Mutating a nanobody against a Bacteroides reticulotermitis cAMP-binding protein

The target was a cAMP-binding protein from Bacteroides reticulotermitis, possibly a single domain of it: MDTFNRFMRREEYDVLCAFIKEHGILKEYKKEAYFIAMGAHACKLGIVLKGCFRYYTYDAEGRNSTITYGFVGDVVSSYSCMMMNCPSVVCIDALDDSEVIEITYSQLMELYQEYPQLRAVIAEVLLLQRWKENIEIKSGSLHGRYQSLKERCPRIEQLISQKEIASFLGITPEYFSNLRKKLTLEEAKDIS

The starting nanobody, numbered sequentially along its chain, was: EVQLVESGGGVVQPGGSLRLSCAASGSLDNVVIAAWYRQAPGKQRELVALITEGGVTHSADSVKGRFTISRVNAKDTVYLQMNSLRPEDTALYYCYMVEQEDHSATHYWGQGTLVTVSS

Predicted starting complex, target first:
């Protein structure tokens, strides 16, 4: 879990995750299956137990533009669109055969009815995550964003393609290959 | 096995219009996304427009305001109305549909229909 999500490691987030694990239903997703397609109304959320999911939209040229991922242990959801009752602005698809333990919107609302403070905390945690992502885009380096991705998933390059990672970073595969070579050489120099 | 069949491509002058259509050769149950993609020579395939089962549409900026995607759900037919065509719209246009049942998806691509915009 990243440092901006310390609220996500608070008791309130753990309550949400425990609720999902206790009341949820295991669902299997084949590679390329959608958790939600753009324009659909979200009615569920879950915790990724195996595999990974991609959040993407389309850029100005009509190409897939990866926004973020859902790795093992993450909550996967078009959450804000679900809670605001509007069509999803992203697609969420499985990049590999995946397993999710899922609850419905109705089950989530039952939890929030019992623990109203939890809804507020989760919204604040998601806001902080959006701030972190925005800061990385506006003020961070490509190196820093790549390292942050590797911290979330140390085996990232074994699980998803270099083309997909380059898409997430907003660079060409060729530029990403050169970036990797440069960083590998710098890491070799720093080995004590 | 279901196949997507495109029609309506052809040669047209700049400023002209074409209407592409795409029909599945069999019955599809739950089409969550239907779309048109295009590929010009030497370029990667790119999204032109998509429509979801709920009727929400998205179009690439390059065709926004000129191209309109629509769908007849009862017949699994998808249309692309192309107006104010430009030479840069010249490409092979592919129909694309995603059928999702439960948590498994089948992705269908048509063979493409050629659109040529030339003076």
């Amino acid at each position: 879990m990243d440092t901006f999500n310390r609220f996500m490691r608070r008791e309130e987030y753990d309550v949400l995750c425990a609720f999902i694990k206790e009341h949820g239903i295991l669902k299997e997703y084949k590679k390329e299956a959608y958790f939600i397609a753009m324009g659909a109304h979200a009615c569920k959320l879950g915790i990724v137990l195996k595999g990974c999911f991609r959040y993407y939209t389309y850029d100005a040229e009509g190409r897939n533009s990866t926004i973020t991922y859902g790795f093992v242990g993450d909550v996967v959801s078009s959450y804000s669109c679900m809670m605001m009752n509007c069509p999803s602005v992203v697609c969420i698809d499985a990049l590999d055969d995946s397993e999710v333990i899922e609850i419905t919107y109705s089950q989530l609302m039952e939890l929030y009815q019992e623990y109203p403070q939890l809804r507020a905390v989760i919204a604040e945690v998601l806001l902080l995550q959006r701030w972190k992502e925005n800061i990385e885009i506006k003020s961070g380096s490509l190196h820093g964003r790549y390292q942050s991705l590797k911290e979330r998933c140390p085996r990232i390059e074994q699980l998803i393609s270099q083309k997909e990672i380059a898409s997430f970073l907003g660079i060409t595969p060729e530029y990403f290959s050169n970036l990797r070579k440069k960083l590998t050489l710098e890491e070799a120099k720093d080995i004590s | 096995e279901v196949q997507l069949v495109e029609s309506g491509g052809g040669v047209v002058q700049p400023g002209g219009s074409l209407r592409l259509s795409c029909a599945a050769s069999g019955s599809l149950d739950n089409v969550v996304i239907a779309a048109w993609y295009r590929q010009a020579p030497g370029k990667q395939r790119e999204l032109v427009a998509l429509i979801t089962e709920g009727g929400v549409t998205h179009s690439a900026d390059s065709v926004k305001g000129r191209f309109t995607i629509s769908r007849v759900n009862a017949k699994d037919t998808v249309y692309l109305q192309m107006n104010s065509l430009r030479p840069e719209d010249t490409a092979l246009y592919y129909c694309y549909m995603v059928e999702q049942e439960d948590h498994s998806a089948t992705h269908y691509w048509g063979q493409g229909t050629l659109v040529t915009v030339s003076s």

All the structures and changes in binding you will meet here came from computation, not from measurement.

Let's begin in the nanobody's CDR2 with G54L, which was predicted to impair binding severely. G54 had no stable contact with the target, and with leucine there the complex could not be modelled reliably. Glycine allows backbone shapes that other residues find costly, but the contacts gave no explanation. The starting design remained our template, the best design so far, on which each mutant was built.

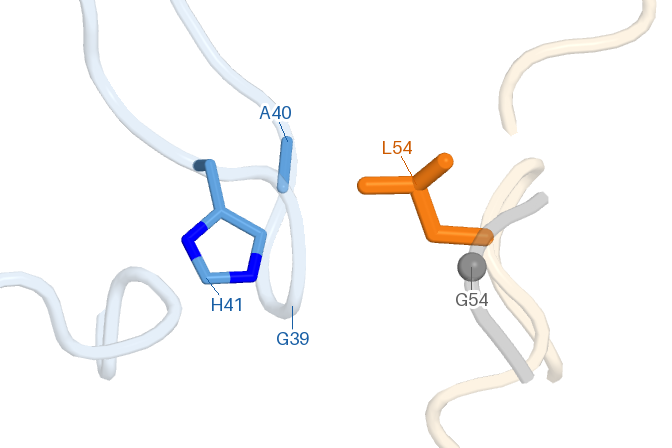
G54L near target G39, A40 and H41, with the old side chain in gray, the new one in orange and the target's residues in blue. Dashes in these pictures mark polar contacts in a single prediction; only those that persist from model to model count as bonds in the text.

The next mutant paired L50M in CDR2 with H107N in CDR3, and predicted affinity decreased sharply. In the template, L50 lay against the target's Y58, while H107 rested on target E32 and hydrogen-bonded to its backbone. Methionine is more flexible than leucine, and asparagine lacks histidine's ring, so either could have loosened the fit. With no dependable model of the mutant complex, we could not tell which mattered.

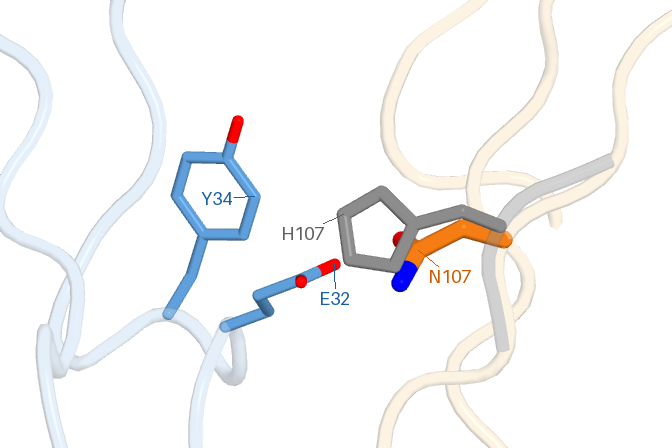
H107N beside target E32 and Y34, with the mutant superimposed on the template's pose.

With V98S, in CDR3, the modelled interface deteriorated badly. The valine had sat against the target's Y34, and the serine mutant found no convincing position on the target. A small polar side chain is probably a poor substitute for a branched hydrocarbon next to that aromatic ring.

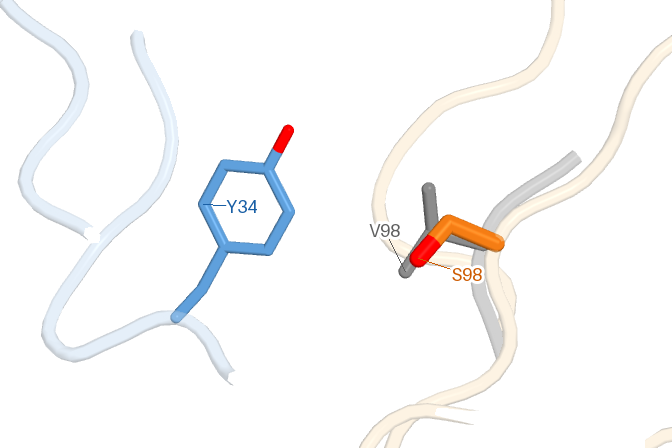
V98S next to target Y34.

Then came V56I in CDR2 with S104D in CDR3, which together were predicted to impair binding. Binder V56 had touched the target's G39 and P87, whereas the isoleucine touched M38 and G39. The aspartate lay against target K30, as the serine had.

Other contacts shifted too. Binder T52 left target G39 and hydrogen-bonded to the backbone of M38, binder E53 reached target A40, and binder H58 hydrogen-bonded to the backbone of target D59. Meanwhile, the framework's L47 lost its backbone hydrogen bond with target G62. The new contacts apparently did not make up for the old ones, and the mutant was set aside.

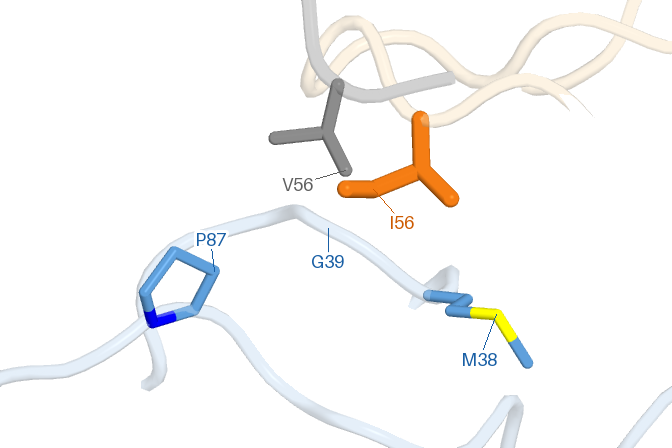
V56I among target M38, G39 and P87.

For H103G, in CDR3, predicted affinity increased. The histidine had leaned on the target's K27 and E28, while its backbone hydrogen-bonded to the backbone of target K30. Glycine gave up the contacts with K27 and E28 and kept that bond. So the backbone seems to have been the useful part, and removing the side chain may have let the loop settle more comfortably. This mutant became the template.

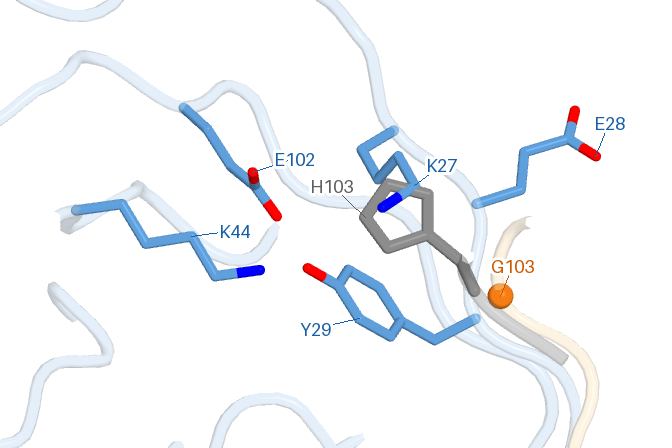
H103G with target K27, E28, Y29, K44 and E102.

At the same position, G103E made the modelled interface deteriorate greatly. The glycine's backbone bond to target K30 gave way to a complex too uncertain to interpret. One might suspect repulsion from the target's E28, although a glutamate also adds bulk and restricts the backbone.

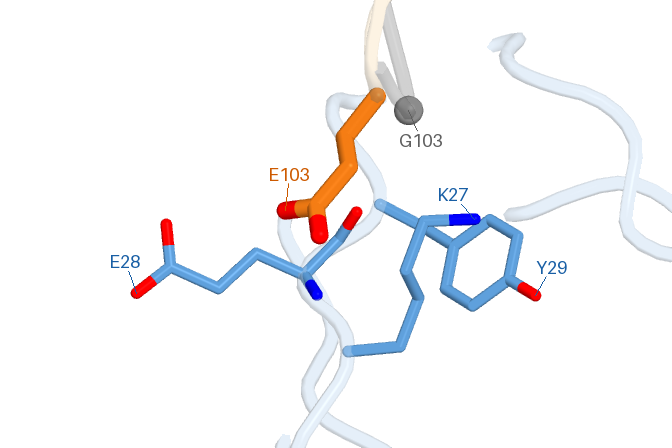
G103E near target K27, E28 and Y29, with the mutant overlaid on the template's pose.

The opposite charge, G103R, was predicted to impair binding heavily as well. Again no reliable pose emerged, so the bond to target K30 could not be confirmed. Since both charges fared badly, the sign of the charge was an unlikely explanation. Histidine had been tolerated and glycine preferred, which suggests that this spot had little use for a side chain, least of all a long, charged one.

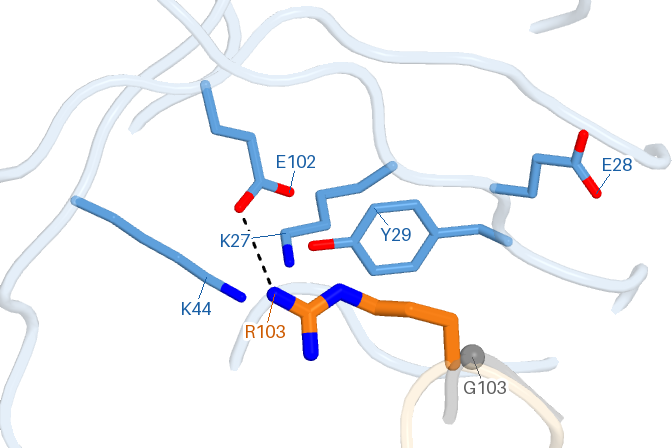
G103R with target K27, E28, Y29, K44 and E102.

Next, G54L returned alongside S104V, and the modelled interface improved. Where G54 had made no lasting contact, the leucine lay against the target's H41. In CDR3, S104 had only grazed target K30 and A33, while the valine sat firmly against K30, whose long side chain offers a hydrocarbon surface.

Remember that G54L alone had done very badly in the starting design. Here it had both G103 and V104 for company, so its effect may have depended on that context. We could not divide the credit between the two mutations, and both went into the new template.

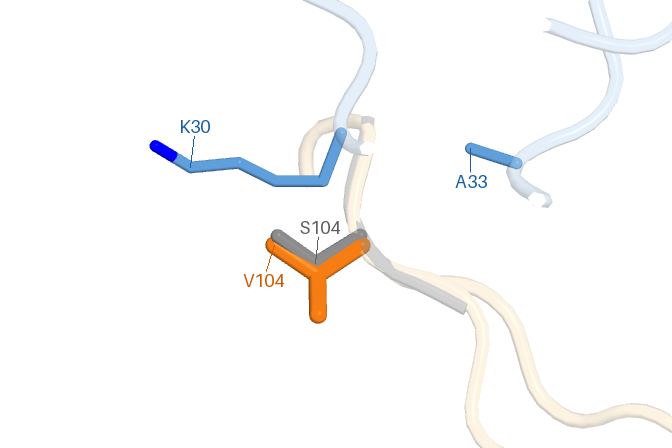
S104V beside target K30 and A33.

H58K, in CDR2, left predicted affinity essentially unchanged. The binder's histidine had been touching target M38, and the lysine touched both M38 and the target's Y58. The framework's D61 also gained a backbone hydrogen bond with target A60. Notice that extra contacts brought no clear benefit, perhaps because a flexible lysine is costly to hold still. The template kept its histidine.

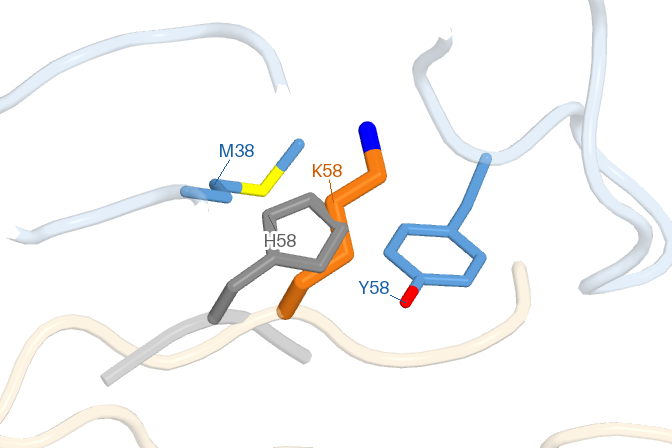
H58K alongside target M38 and Y58.

Back in CDR3, Q100V was predicted to impair binding drastically. The glutamine had lain against the target's A33 and Y34 and hydrogen-bonded to the backbone of Y34. The mutant adopted a different pose, in which the valine merely brushed target M84. Valine is shorter and its side chain cannot form a hydrogen bond, so the mutation probably removed an anchor for the original pose.

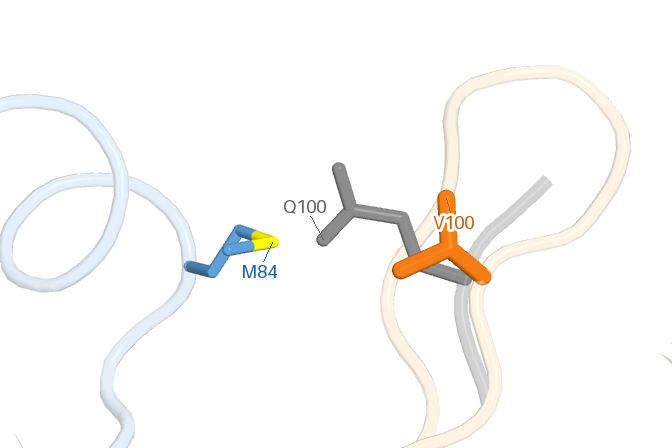
Q100V near target M84, with the template nanobody superimposed on the new pose.

When D102P and V104H were combined in CDR3, predicted affinity decreased steeply. D102 had been in faint contact with the target's E28, and V104 had rested on target K30. The nanobody moved to another pose, where neither new residue kept a steady hold on the target. Proline could have distorted the loop, or histidine could have fitted poorly beside the lysine, but this mutant could not separate those ideas.

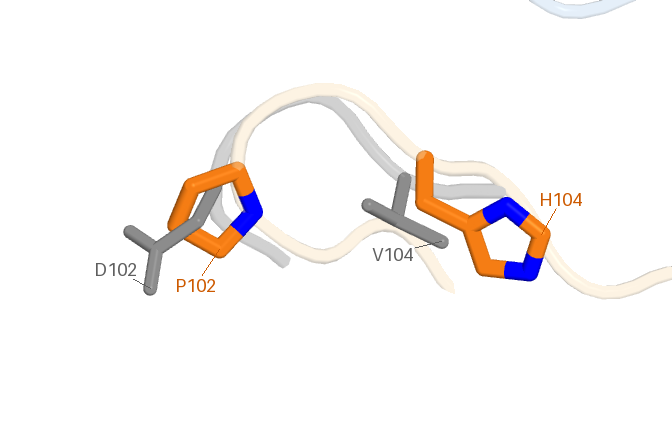
D102P and V104H, with the template nanobody overlaid on the new pose and no target residue near enough to be drawn.

With D102M alone, the modelled interface also deteriorated by a wide margin. Yet the methionine just skimmed target E28, as the aspartate had, so the contacts did not account for it. Aspartate often stabilizes turns, and it may have been helping to shape the nanobody's own loop.

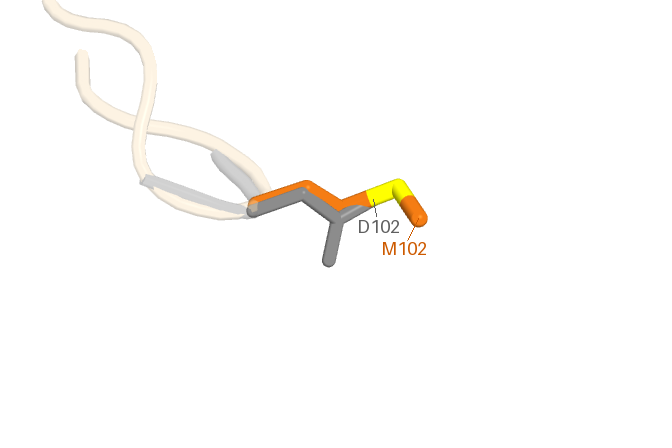
D102M, with no target residue close enough to appear.

The conservative CDR2 mutation V56L was predicted to impair binding. Leucine touched the target's G39 and P87 just as valine had, so no lost contact explained the result. Isoleucine had also appeared here in an unfavorable mutant, though with a second mutation. Both are larger than valine, which hints at a site with little room to spare.

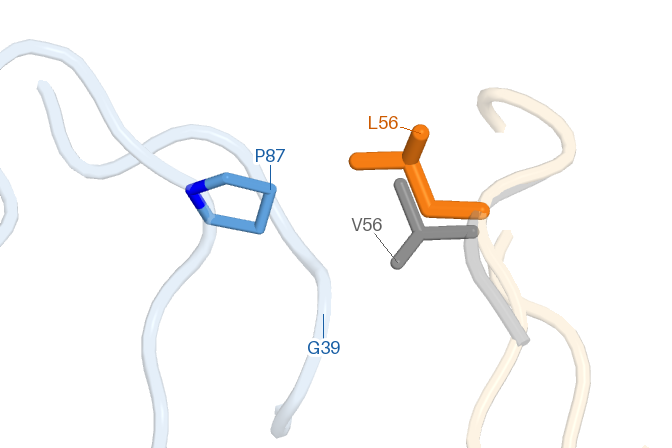
V56L against target G39 and P87.

For V104D, in CDR3, predicted affinity decreased. Both residues lay against the target's K30, and although you might expect an aspartate to pair with a lysine, no salt bridge was seen. Serine, histidine and aspartate had now all occupied this position in designs that ranked below the template. That fits a preference for nonpolar contact with the lysine's stalk, though only this mutant tested the position alone.

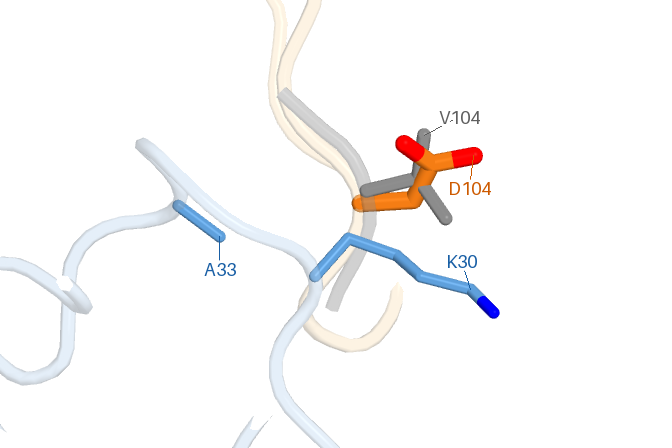
V104D beside target K30 and A33.

Another mutant carried I33L in CDR1 and L54Y in CDR2, and the modelled interface deteriorated. I33 had fitted against the target's Y34 and A37, but leucine, with the same atoms branched differently, lost Y34 and hardly reached A37. At binder position 54, tyrosine touched target A40 in place of the leucine's partner, H41. Either change could have been responsible, and neither was kept.

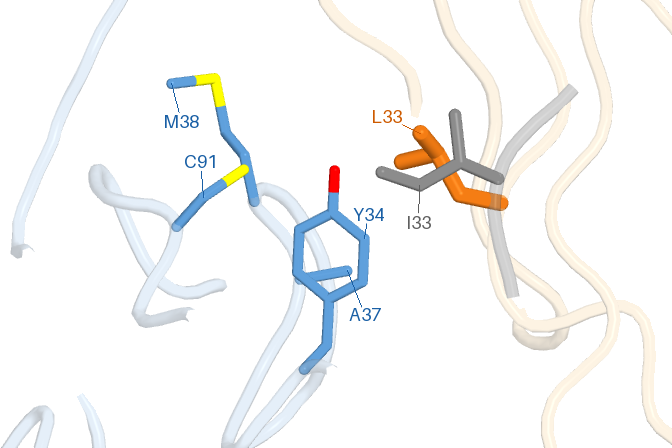
I33L with target Y34, A37, M38 and C91.

T52S, in CDR2, was predicted to improve binding. The threonine had rested against the target's G39. Serine kept that contact and added a hydrogen bond to the G39 backbone. Both residues have a hydroxyl, so losing the methyl group probably freed it to turn toward its partner. This mutant became the template.

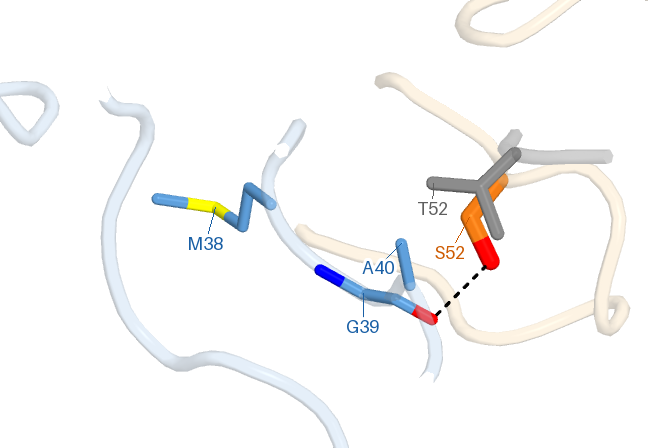
T52S next to target M38, G39 and A40.

That template was the best design overall. It carried T52S, G54L, H103G and S104V, its interface was modelled with confidence, and its predicted affinity was far above that of the starting nanobody.

Its sequence was: EVQLVESGGGVVQPGGSLRLSCAASGSLDNVVIAAWYRQAPGKQRELVALISELGVTHSADSVKGRFTISRVNAKDTVYLQMNSLRPEDTALYYCYMVEQEDGVATHYWGQGTLVTVSS

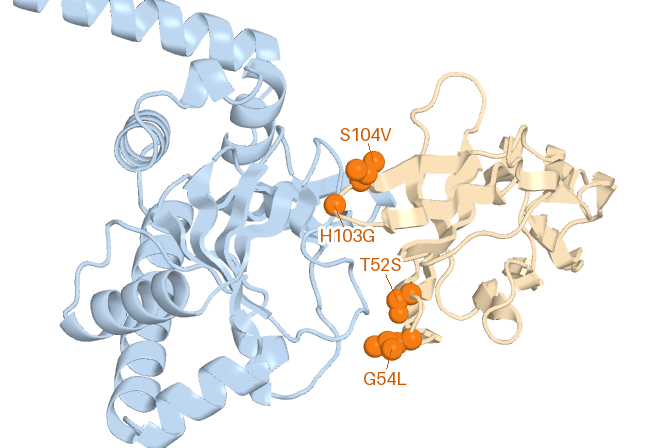
The whole final complex, with the target in pale blue, the nanobody in pale orange and the side chains that differ from the start as orange spheres.

So what did this target want from a binder? Around its Y34, the predictions favored branched hydrophobic side chains, the binder's I33 and V98, together with Q100 reaching in to hydrogen-bond to the backbone. Beside that patch, binder A105 touched target A33, and binder H107 bonded to the backbone of target E32. At the target's K30, they favored a backbone hydrogen bond from G103, with aspartate retained at binder position 102. Valine was preferred to aspartate at 104, although it was not among the steady contacts of the final model.

Along the target's G39 loop, the predictions favored compact residues: S52 for its hydrogen bond and V56 for its fit against G39 and P87. Binder L54 covered target A40 and H41, but was supported only in the company of G103 and V104. Binder L50 and H58 lay against the target's M38 and Y58, with lysine about as good as that histidine. The framework contributed too, with L47 touching target Y58 and bonding to the backbone of G62, E46 touching target G62, and D61 touching target A60.

The things to avoid, on these predictions, were long charged side chains at binder position 103, a small polar residue at 98, extra bulk at 56, an acid at 104, and the loss of Q100 or D102. Above all, the predictions favored side chains of the right size and hydrogen bonds to the target's backbone over simply adding contacts.